The target was a VanZ family protein from an unclassified member of the Actinomycetota. Its site was a largely helical, hydrophobic surface, with arginines at one end and a loop at the other. Against it lay a two-helix minibinder of 63 residues. All structures and binding effects described here came from computation, and none from experiment.

Target sequence: MQATRARRITSWTAVIAWAGVIFWFSSLTGSQVPGRYGSFGHFGEYAIFGALILLALGAPDRLLPTVALASAYGITDEVHQLFVSGRQADPVDWLVDTLGALAGALVLSWLWRHALARRADERP

Starting binder: PPEDDVFAELLMAVFDLPIFFLEFFAEDAPGNPEVQRQLYAFAHFFRPLRDFFRRFLRRRLHP

Co-folded model of the target and the binder:
């Protein structure tokens, strides 16, 4: 009970905190955006987001709901950018967000499953 | 339980990525000092949060 609650609190706190950072990046005007951010920034920030959401959902095989949540957030992120000076909503960026979330969740899922298998193999 | 230990390890490893991401782009924004300052400020918030979660999970998982 306590361990499950601790895992849920820490992981969802991380998801919410990172969602806030993603929103802040979306609030930057075109002249404020770091020079190498672009598609690289979108992919990286959503890969982190996907990994965090997978952890918050509590099992390594919950890829579909993980990507669905991240992709839905990416749509809101692109809509937000319509109202930011020097920024545009771009379907390519949303595609990069979704692929980033999938990549991050897949890598974490693989690491999670292998870590569980390794711990099982190390038992006396 | 081994599942709780694996979860804690993965959360800590993943939690390092926000910090790295923020610092990477802070170093890429020297021509915009307000943006640079905010990126470093986020990283400075995430570092103690990560450390607090490490201690919190350790106490709950290994009392």
């Amino acid at each position: 009970m306590q361990a499950t609650r601790a895992r849920r609190i820490t992981s969802w706190t991380a998801v919410i905190a990172w969602a806030g950072v993603i929103f802040w990046f979306s609030s930057l005007t075109g002249s404020q955006v770091p020079g190498r951010y672009g598609s690289f920034g979108h992919f990286g920030e959503y890969a982190i987001f996907g990994a965090l959401i997978l952890l918050a959902l509590g099992a390594p095989d919950r890829l579909l709901p993980t990507v669905a949540l991240a992709s839905a957030y990416g749509i809101t992120d692109e809509v937000h950018q319509l109202f930011v000076s020097g920024r545009q909503a771009d379907p390519v960026d949303w595609l990069v967000d979704t692929l980033g979330a999938l990549a991050g969740a897949l890598v974490l899922s693989w690491l999670w499953r292998h870590a569980l298998a390794r711990r099982a193999d190390e038992r006396p | 339980p081994p599942e709780d230990d694996v979860f804690a390890e993965l959360l800590m490893a993943v939690f390092d990525l926000p910090i790295f991401f923020l610092e990477f782009f802070a170093e890429d924004a020297p021509g915009n000092p307000e943006v640079q300052r905010q990126l470093y400020a986020f990283a400075h918030f995430f570092r103690p949060l990560r450390d607090f979660f490490r201690r919190f999970l350790r106490r709950r998982l290994h009392p």

Each candidate carried one or two swaps in the binder and was compared with the parent, the best design up to that point.

## Candidate 1: position 21

The swap p.Phe21His changed a first-helix ring that rested against target Trp18, Phe25, Gly41, Gly44, Glu45 and Ile48. Predicted binding was weaker. Histidine kept these neighbors except Phe25, and binder Asp28 gained a salt bridge to target Arg36. A smaller, more polar ring probably suited this mostly nonpolar hollow less well.

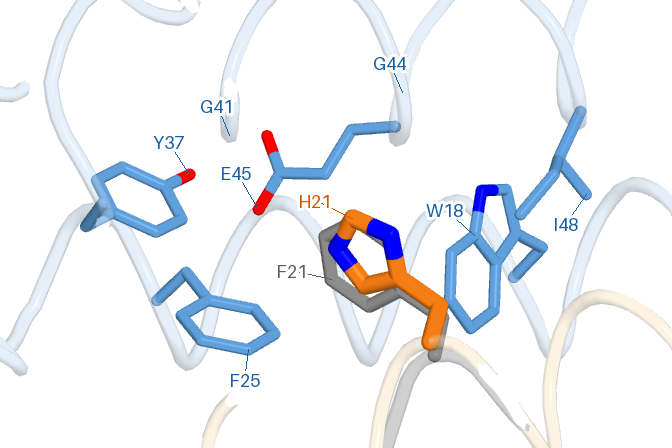
The swap p.Phe21His, with the old side chain gray, the new one orange, and target residues including Trp18, Phe25 and Ile48 blue. The close-ups each come from a single predicted structure, whose polar contacts are dashed; the description keeps to bonds found in a majority of the models.

## Candidate 2: position 60

Near the end of the second helix, p.Arg60Glu replaced an arginine that only grazed target Gln2. Computed binding went up sharply, and this candidate became the parent. Glutamate hydrogen-bonded to the backbone of target Met1 and packed against Met1 and Ala6, while binder Phe56 also reached Met1. An acid plausibly suited the target's arginine-rich amino terminus better than another positive charge.

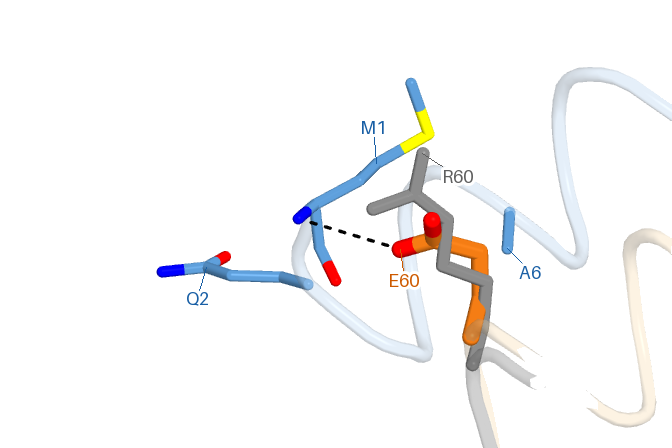
The swap p.Arg60Glu beside target Met1, Gln2 and Ala6.

## Candidate 3: positions 18 and 57

Here p.Pro18Val was paired with p.Leu57Ala. The proline had touched target Trp18 and Ile48, and the leucine target Ala6 and Thr10. Predicted binding was essentially unchanged, and the parent stayed. Valine kept the proline's partners, while alanine made no lasting contact. Either both swaps were tolerated or their effects offset each other.

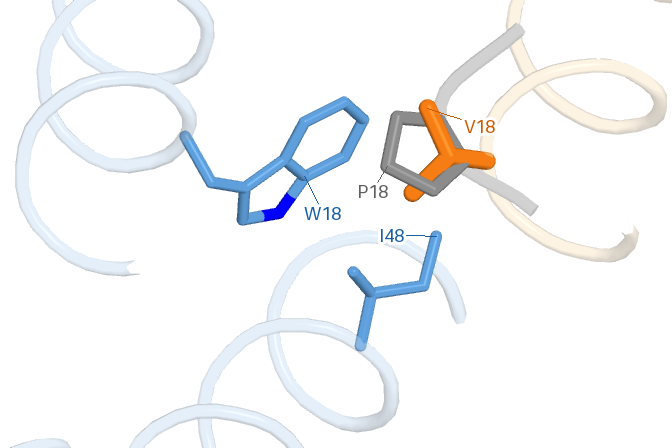
The swap p.Pro18Val with target Trp18 and Ile48.

## Candidate 4: position 21

With p.Phe21Pro, the binder gave up the ring lying between target Trp18 and the Gly41–Gly44 surface. The candidate was expected to be a much weaker binder. No reliable pose emerged. Proline could hardly fill the same space and, lacking a backbone amide hydrogen, may also have disturbed the helix.

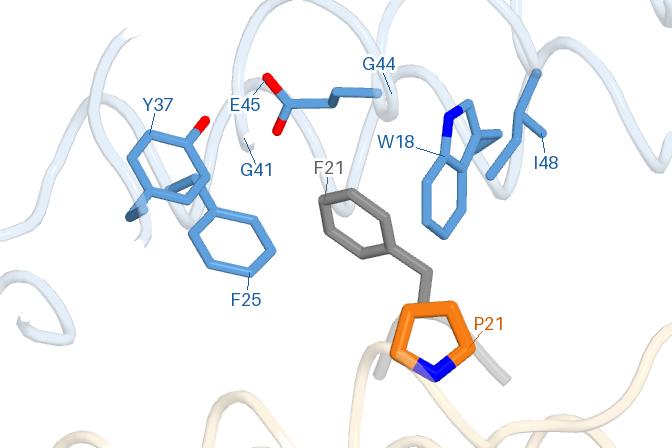
The swap p.Phe21Pro, overlaid on the parent's pose near target Trp18, Gly41 and Gly44.

## Candidate 5: position 9

The swap p.Glu9Lys reversed the charge of a first-helix residue that formed a salt bridge with target Arg119. Computed binding fell steeply. Lysine found no stable partner, and the distant contacts of binder Phe56 and Glu60 with target Met1 weakened too, with the packing of the former and the hydrogen bond of the latter lost. Trading attraction for likely repulsion near Arg119 was the simplest explanation.

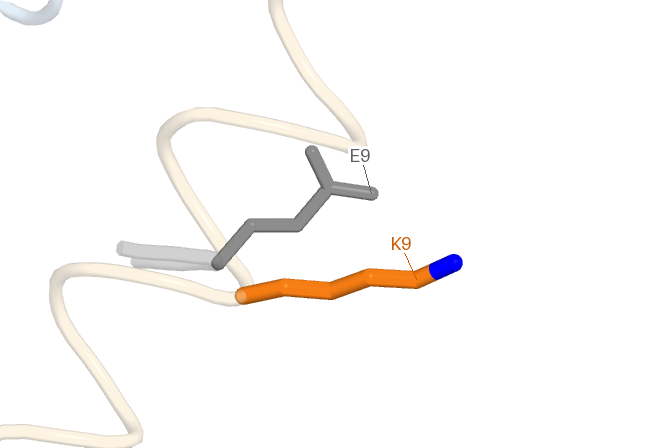
The swap p.Glu9Lys, with the old binder overlaid on the new pose and no target residue in range.

## Candidate 6: positions 6 and 21

This candidate combined p.Val6Phe, at a contact with target Ala115, Leu116 and Arg119, and p.Phe21Ile, in the hollow beside target Trp18. It was predicted to bind far worse. Its placement on the target was uncertain. Crowding at position 6 or loss of the flat ring at 21 could have been responsible.

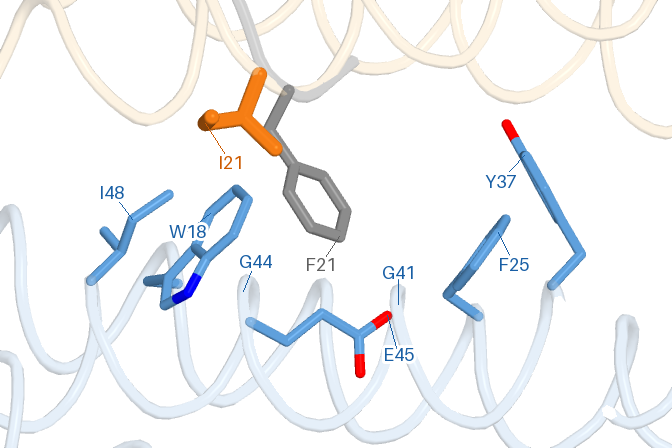
The swap p.Phe21Ile near target Trp18, Phe25 and Ile48.

## Candidate 7: position 57

In p.Leu57Val, a second-helix leucine touching target Ala6 and Thr10 was shortened. The result was inferior by the score. Valine made no steady contact, the pose shifted, and binder Asp4 lost its salt bridge to target Arg7. Since alanine had also lost contact here without a net penalty in candidate 3, valine's branching next to the backbone, awkward in helices, may have mattered more than its length.

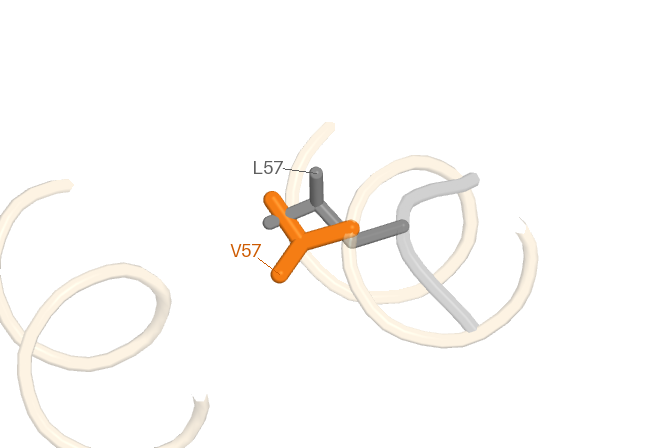
The swap p.Leu57Val, with the old binder overlaid on the new pose and no target residue nearby.

## Candidate 8: positions 21 and 61

The swap p.Phe21Tyr added a hydroxyl to the ring over target Gly41 and Gly44, while p.Leu61Phe enlarged a residue touching target Ala3. Predicted binding was much weaker. Tyrosine kept the old contacts and hydrogen-bonded to the Gly41 backbone, but binder Phe61 had no consistent partner, and binder Glu60 lost its bond to target Met1. The cost could have arisen at either position.

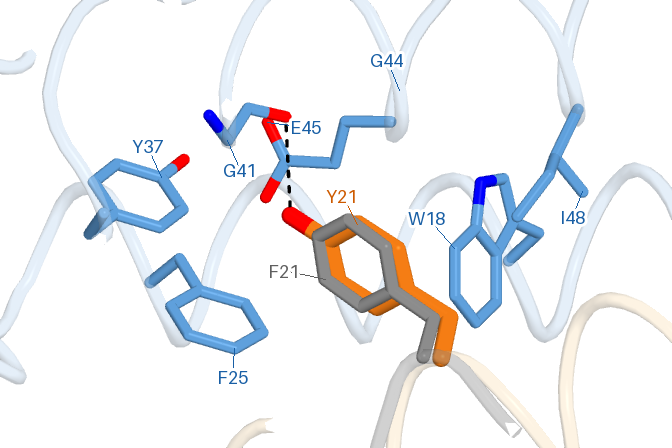
The swap p.Phe21Tyr among target Trp18, Gly41, Gly44 and Ile48.

## Candidate 9: position 17

The first-helix leucine replaced in p.Leu17Tyr leaned on target Ile48. Computed binding stayed about level, and the swap was not kept. Tyrosine touched the same isoleucine and found no other partner, suggesting an edge position with room for extra bulk but little use for it.

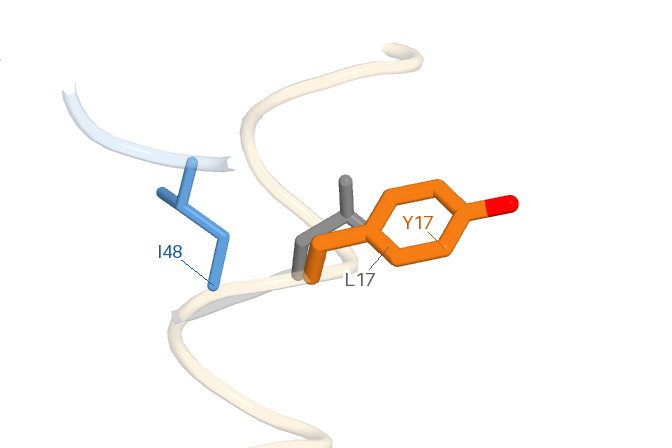
The swap p.Leu17Tyr against target Ile48.

## Candidate 10: positions 24 and 25

Together, p.Phe24Met and p.Phe25Lys removed neighboring rings. Both had touched target Phe40, and the second also met Pro34, Arg36, Tyr37 and Gly41. The candidate was far inferior by the score. No dependable complex was modelled. Lost aromatic packing and a positive charge near Arg36 were plausible causes, though the swaps could not be judged separately.

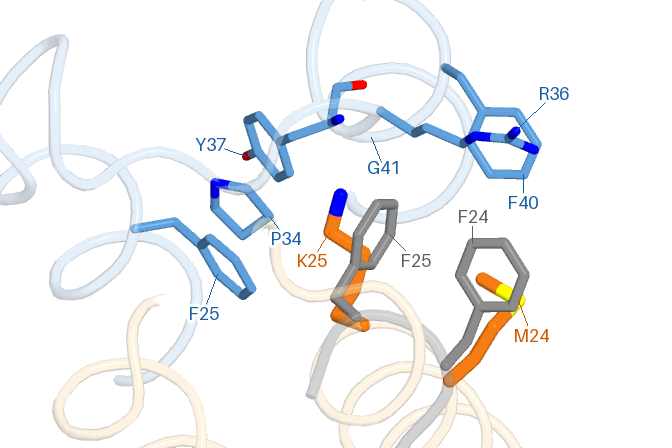
The swaps p.Phe24Met and p.Phe25Lys, overlaid on the parent's pose near target Pro34, Arg36, Tyr37 and Phe40.

## Candidate 11: position 53

The swap p.Phe53Pro altered a second-helix residue lying across target Thr10 and Thr13. A much weaker binder was expected. Proline held no contact with the target, and packing changed elsewhere, with binder Phe46 leaving target Val21. Removing the ring probably cost support, and proline may have added helical strain.

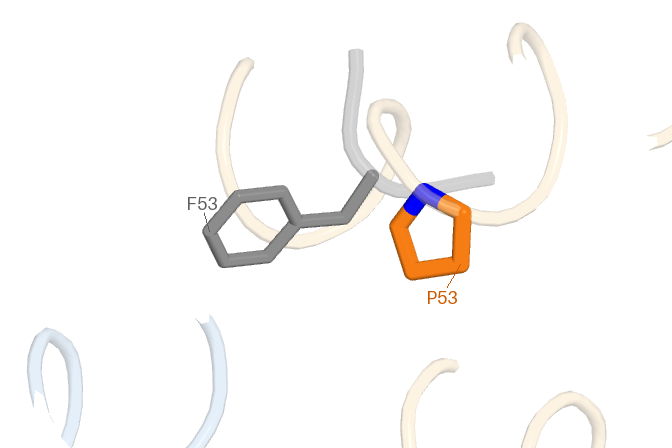
The swap p.Phe53Pro, with the old binder overlaid on the new pose and no target residue in range.

## Candidate 12: position 7

In p.Phe7Tyr, a hydroxyl was added to a first-helix ring nestled against target Arg7, Leu55 and Trp112. Computed binding went down. Tyrosine nevertheless retained that packing and formed hydrogen bonds to target Ser11 and the backbones of Arg7 and Leu55. These bonds may not have repaid the cost of stripping water from the hydroxyl.

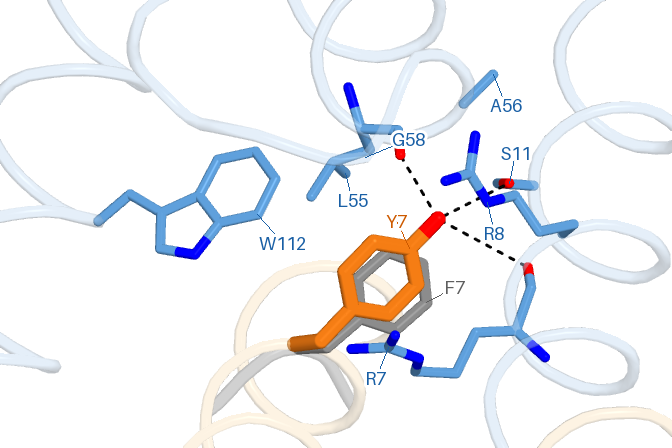
The swap p.Phe7Tyr with target Arg7, Ser11, Leu55 and Trp112.

## Candidate 13: positions 7 and 46

Next, p.Phe7Leu changed the contact with target Arg7, Leu55 and Trp112, and p.Phe46Tyr changed that with target Ala17, Trp18 and Val21. Predicted binding was far weaker. Leucine preserved its predecessor's partners, whereas tyrosine no longer engaged the target. This hinted at a hydroxyl unsuited to a nonpolar patch, without clearing the leucine of a role.

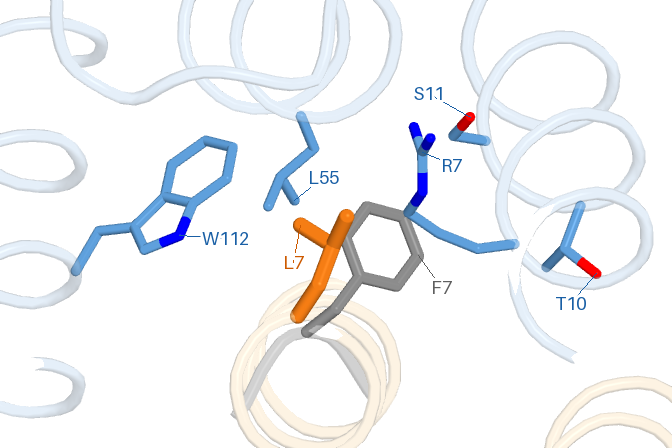
The swap p.Phe7Leu near target Arg7, Leu55 and Trp112.

## Candidate 14: position 21

On its own, p.Phe21Leu put an aliphatic side chain in place of the ring bounded by target Trp18, Phe25, Gly41, Gly44, Glu45 and Ile48. The design was predicted to bind much worse. It had no trustworthy pose. Hydrophobicity alone seemed insufficient: glycines leave the backbone exposed, and a broad, flat ring probably covered it better.

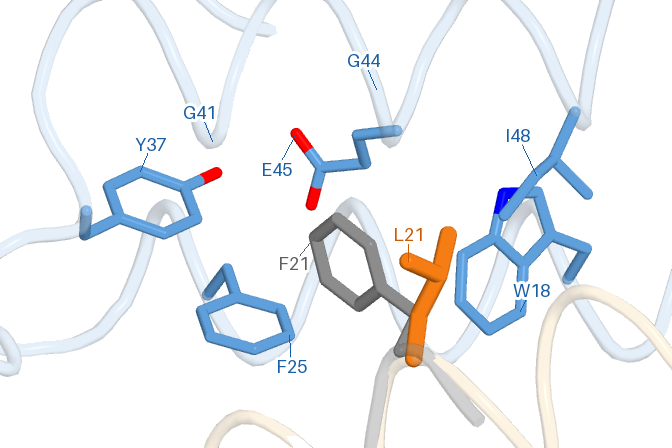
The swap p.Phe21Leu, overlaid on the parent's pose near target Trp18, Gly41 and Gly44.

## Candidate 15: positions 3 and 46

The swap p.Glu3Asp shortened an acid that brushed target Arg7 and Leu116, and p.Phe46Asp put a charge in place of the ring on target Ala17, Trp18 and Val21. Computed binding dropped greatly. In a shifted pose, binder Asp3 paired with target Arg119 while binder Glu9 lost that bridge, and Asp46 kept only Trp18. A carboxylate on a greasy patch was a likely, though unisolated, cause.

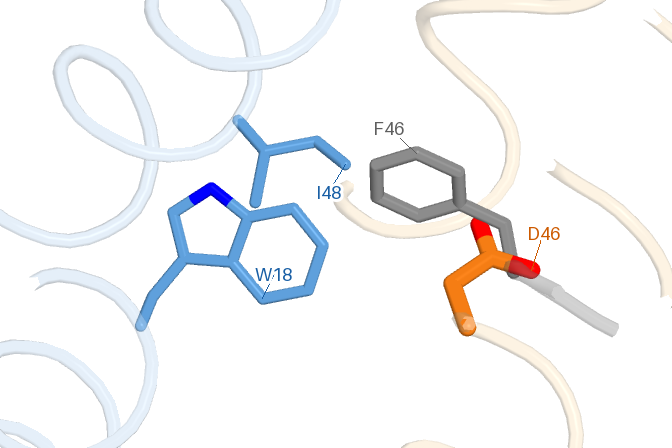
The swap p.Phe46Asp near target Trp18 and Ile48, with the old binder overlaid on the new pose.

## Candidate 16: position 10

With p.Leu10Phe, a first-helix residue packed against target Leu108 and Trp112 grew larger. This candidate was markedly inferior by the score. The ring met target Leu111 and Ala115 instead, suggesting that it could not settle into the space leucine had occupied.

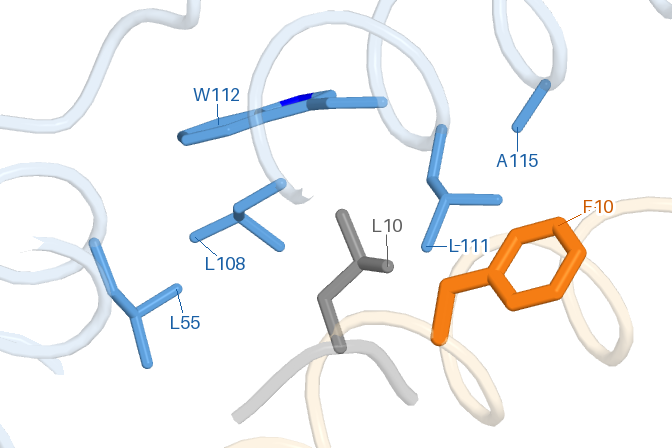
The swap p.Leu10Phe among target Leu108, Leu111, Trp112 and Ala115.

## Candidate 17: position 53

The swap p.Phe53Asn exchanged the ring on target Thr10 and Thr13 for a small amide. Predicted binding was considerably weaker. Asparagine only skimmed target Arg7, and binder Asp4 lost its salt bridge to that residue. As with proline, the threonines lost their aromatic partner, so their methyl groups apparently favored a large nonpolar neighbor.

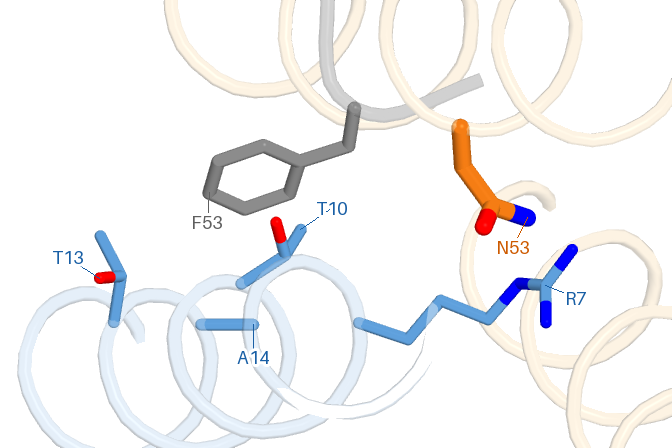
The swap p.Phe53Asn near target Arg7, Thr10 and Thr13.

## Candidate 18: position 35

Early in the second helix, p.Val35Leu lengthened a residue touching target Gln32. The candidate was expected to be a weaker binder. Leucine reached target Trp24, Leu28 and Pro34, but binder Phe42 left target Val21 and binder Glu60 lost its bond to target Met1. The local contacts offered no clear explanation.

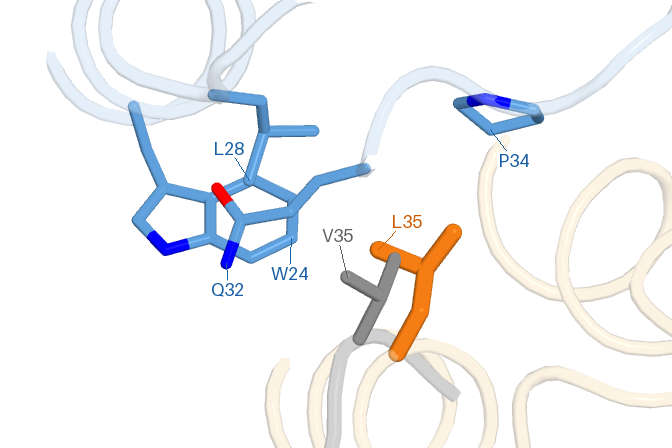
The swap p.Val35Leu with target Trp24, Leu28, Gln32 and Pro34.

## Candidate 19: positions 11 and 42

Here p.Leu11Phe enlarged a first-helix residue against target Thr10, Ser11 and Leu55, while p.Phe42Met replaced a second-helix ring on target Val21 and Trp24. Computed binding went up, and both swaps were kept. Phe11 touched Thr10, Ala14 and Leu55, and Met42 stayed on Trp24, which also gained packing from binder Val35 and a hydrogen bond from binder Gln38. Fuller packing at position 11 or a more flexible fit around Trp24 may have helped, but neither swap was tried alone.

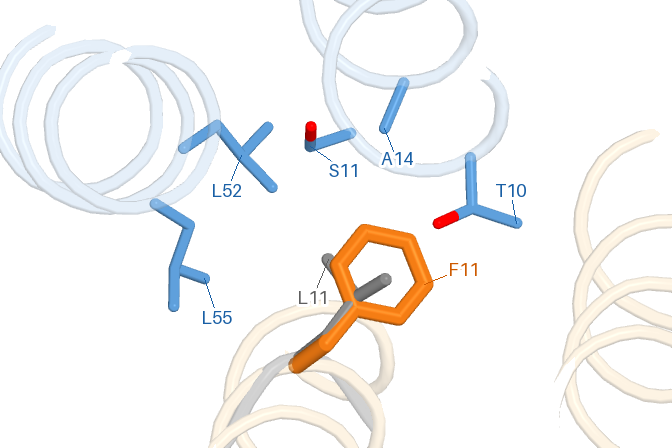
The swap p.Leu11Phe near target Thr10, Ala14 and Leu55.

## The design and its target

Candidate 19 was the best design overall, carrying p.Leu11Phe, p.Phe42Met and p.Arg60Glu. Its interface was modelled with confidence, and its predicted binding was far stronger than that of the starting binder.

Final binder: PPEDDVFAELFMAVFDLPIFFLEFFAEDAPGNPEVQRQLYAMAHFFRPLRDFFRRFLRRELHP

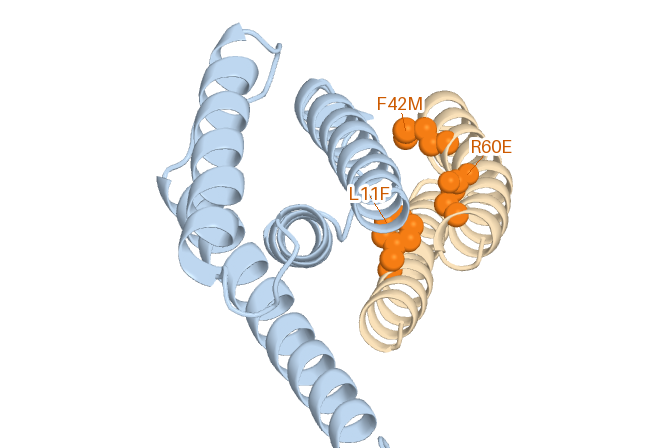
The final complex, with the target pale blue, the binder pale orange and the changed side chains as orange spheres.

The predictions favored a nonpolar core with acids at its margins. Phenylalanine was preferred at binder position 21, over the target's glycines, at 53, on its threonines, and at 7, beside Leu55. Paired swaps suggested keeping it at 24, 25 and 46 as well, and supported Phe11 together with Met42. Leucine suited positions 10 and 57 and valine suited 35, while position 17 accepted either leucine or tyrosine.

Among the charges, the predictions favored Glu9 opposite target Arg119 and Glu60 near the target's amino terminus, although the final model showed Glu60 packing on Ala6 without the Met1 hydrogen bond. Binder Asp4 and Asp5 also bridged to target Arg7 and Arg119, but were never varied. The choices to avoid were positive charges at 9 and 60, extra bulk at 10, and proline or smaller polar residues in place of the rings at 21 and 53. New hydrogen bonds or added neighbors did not by themselves ensure stronger predicted binding.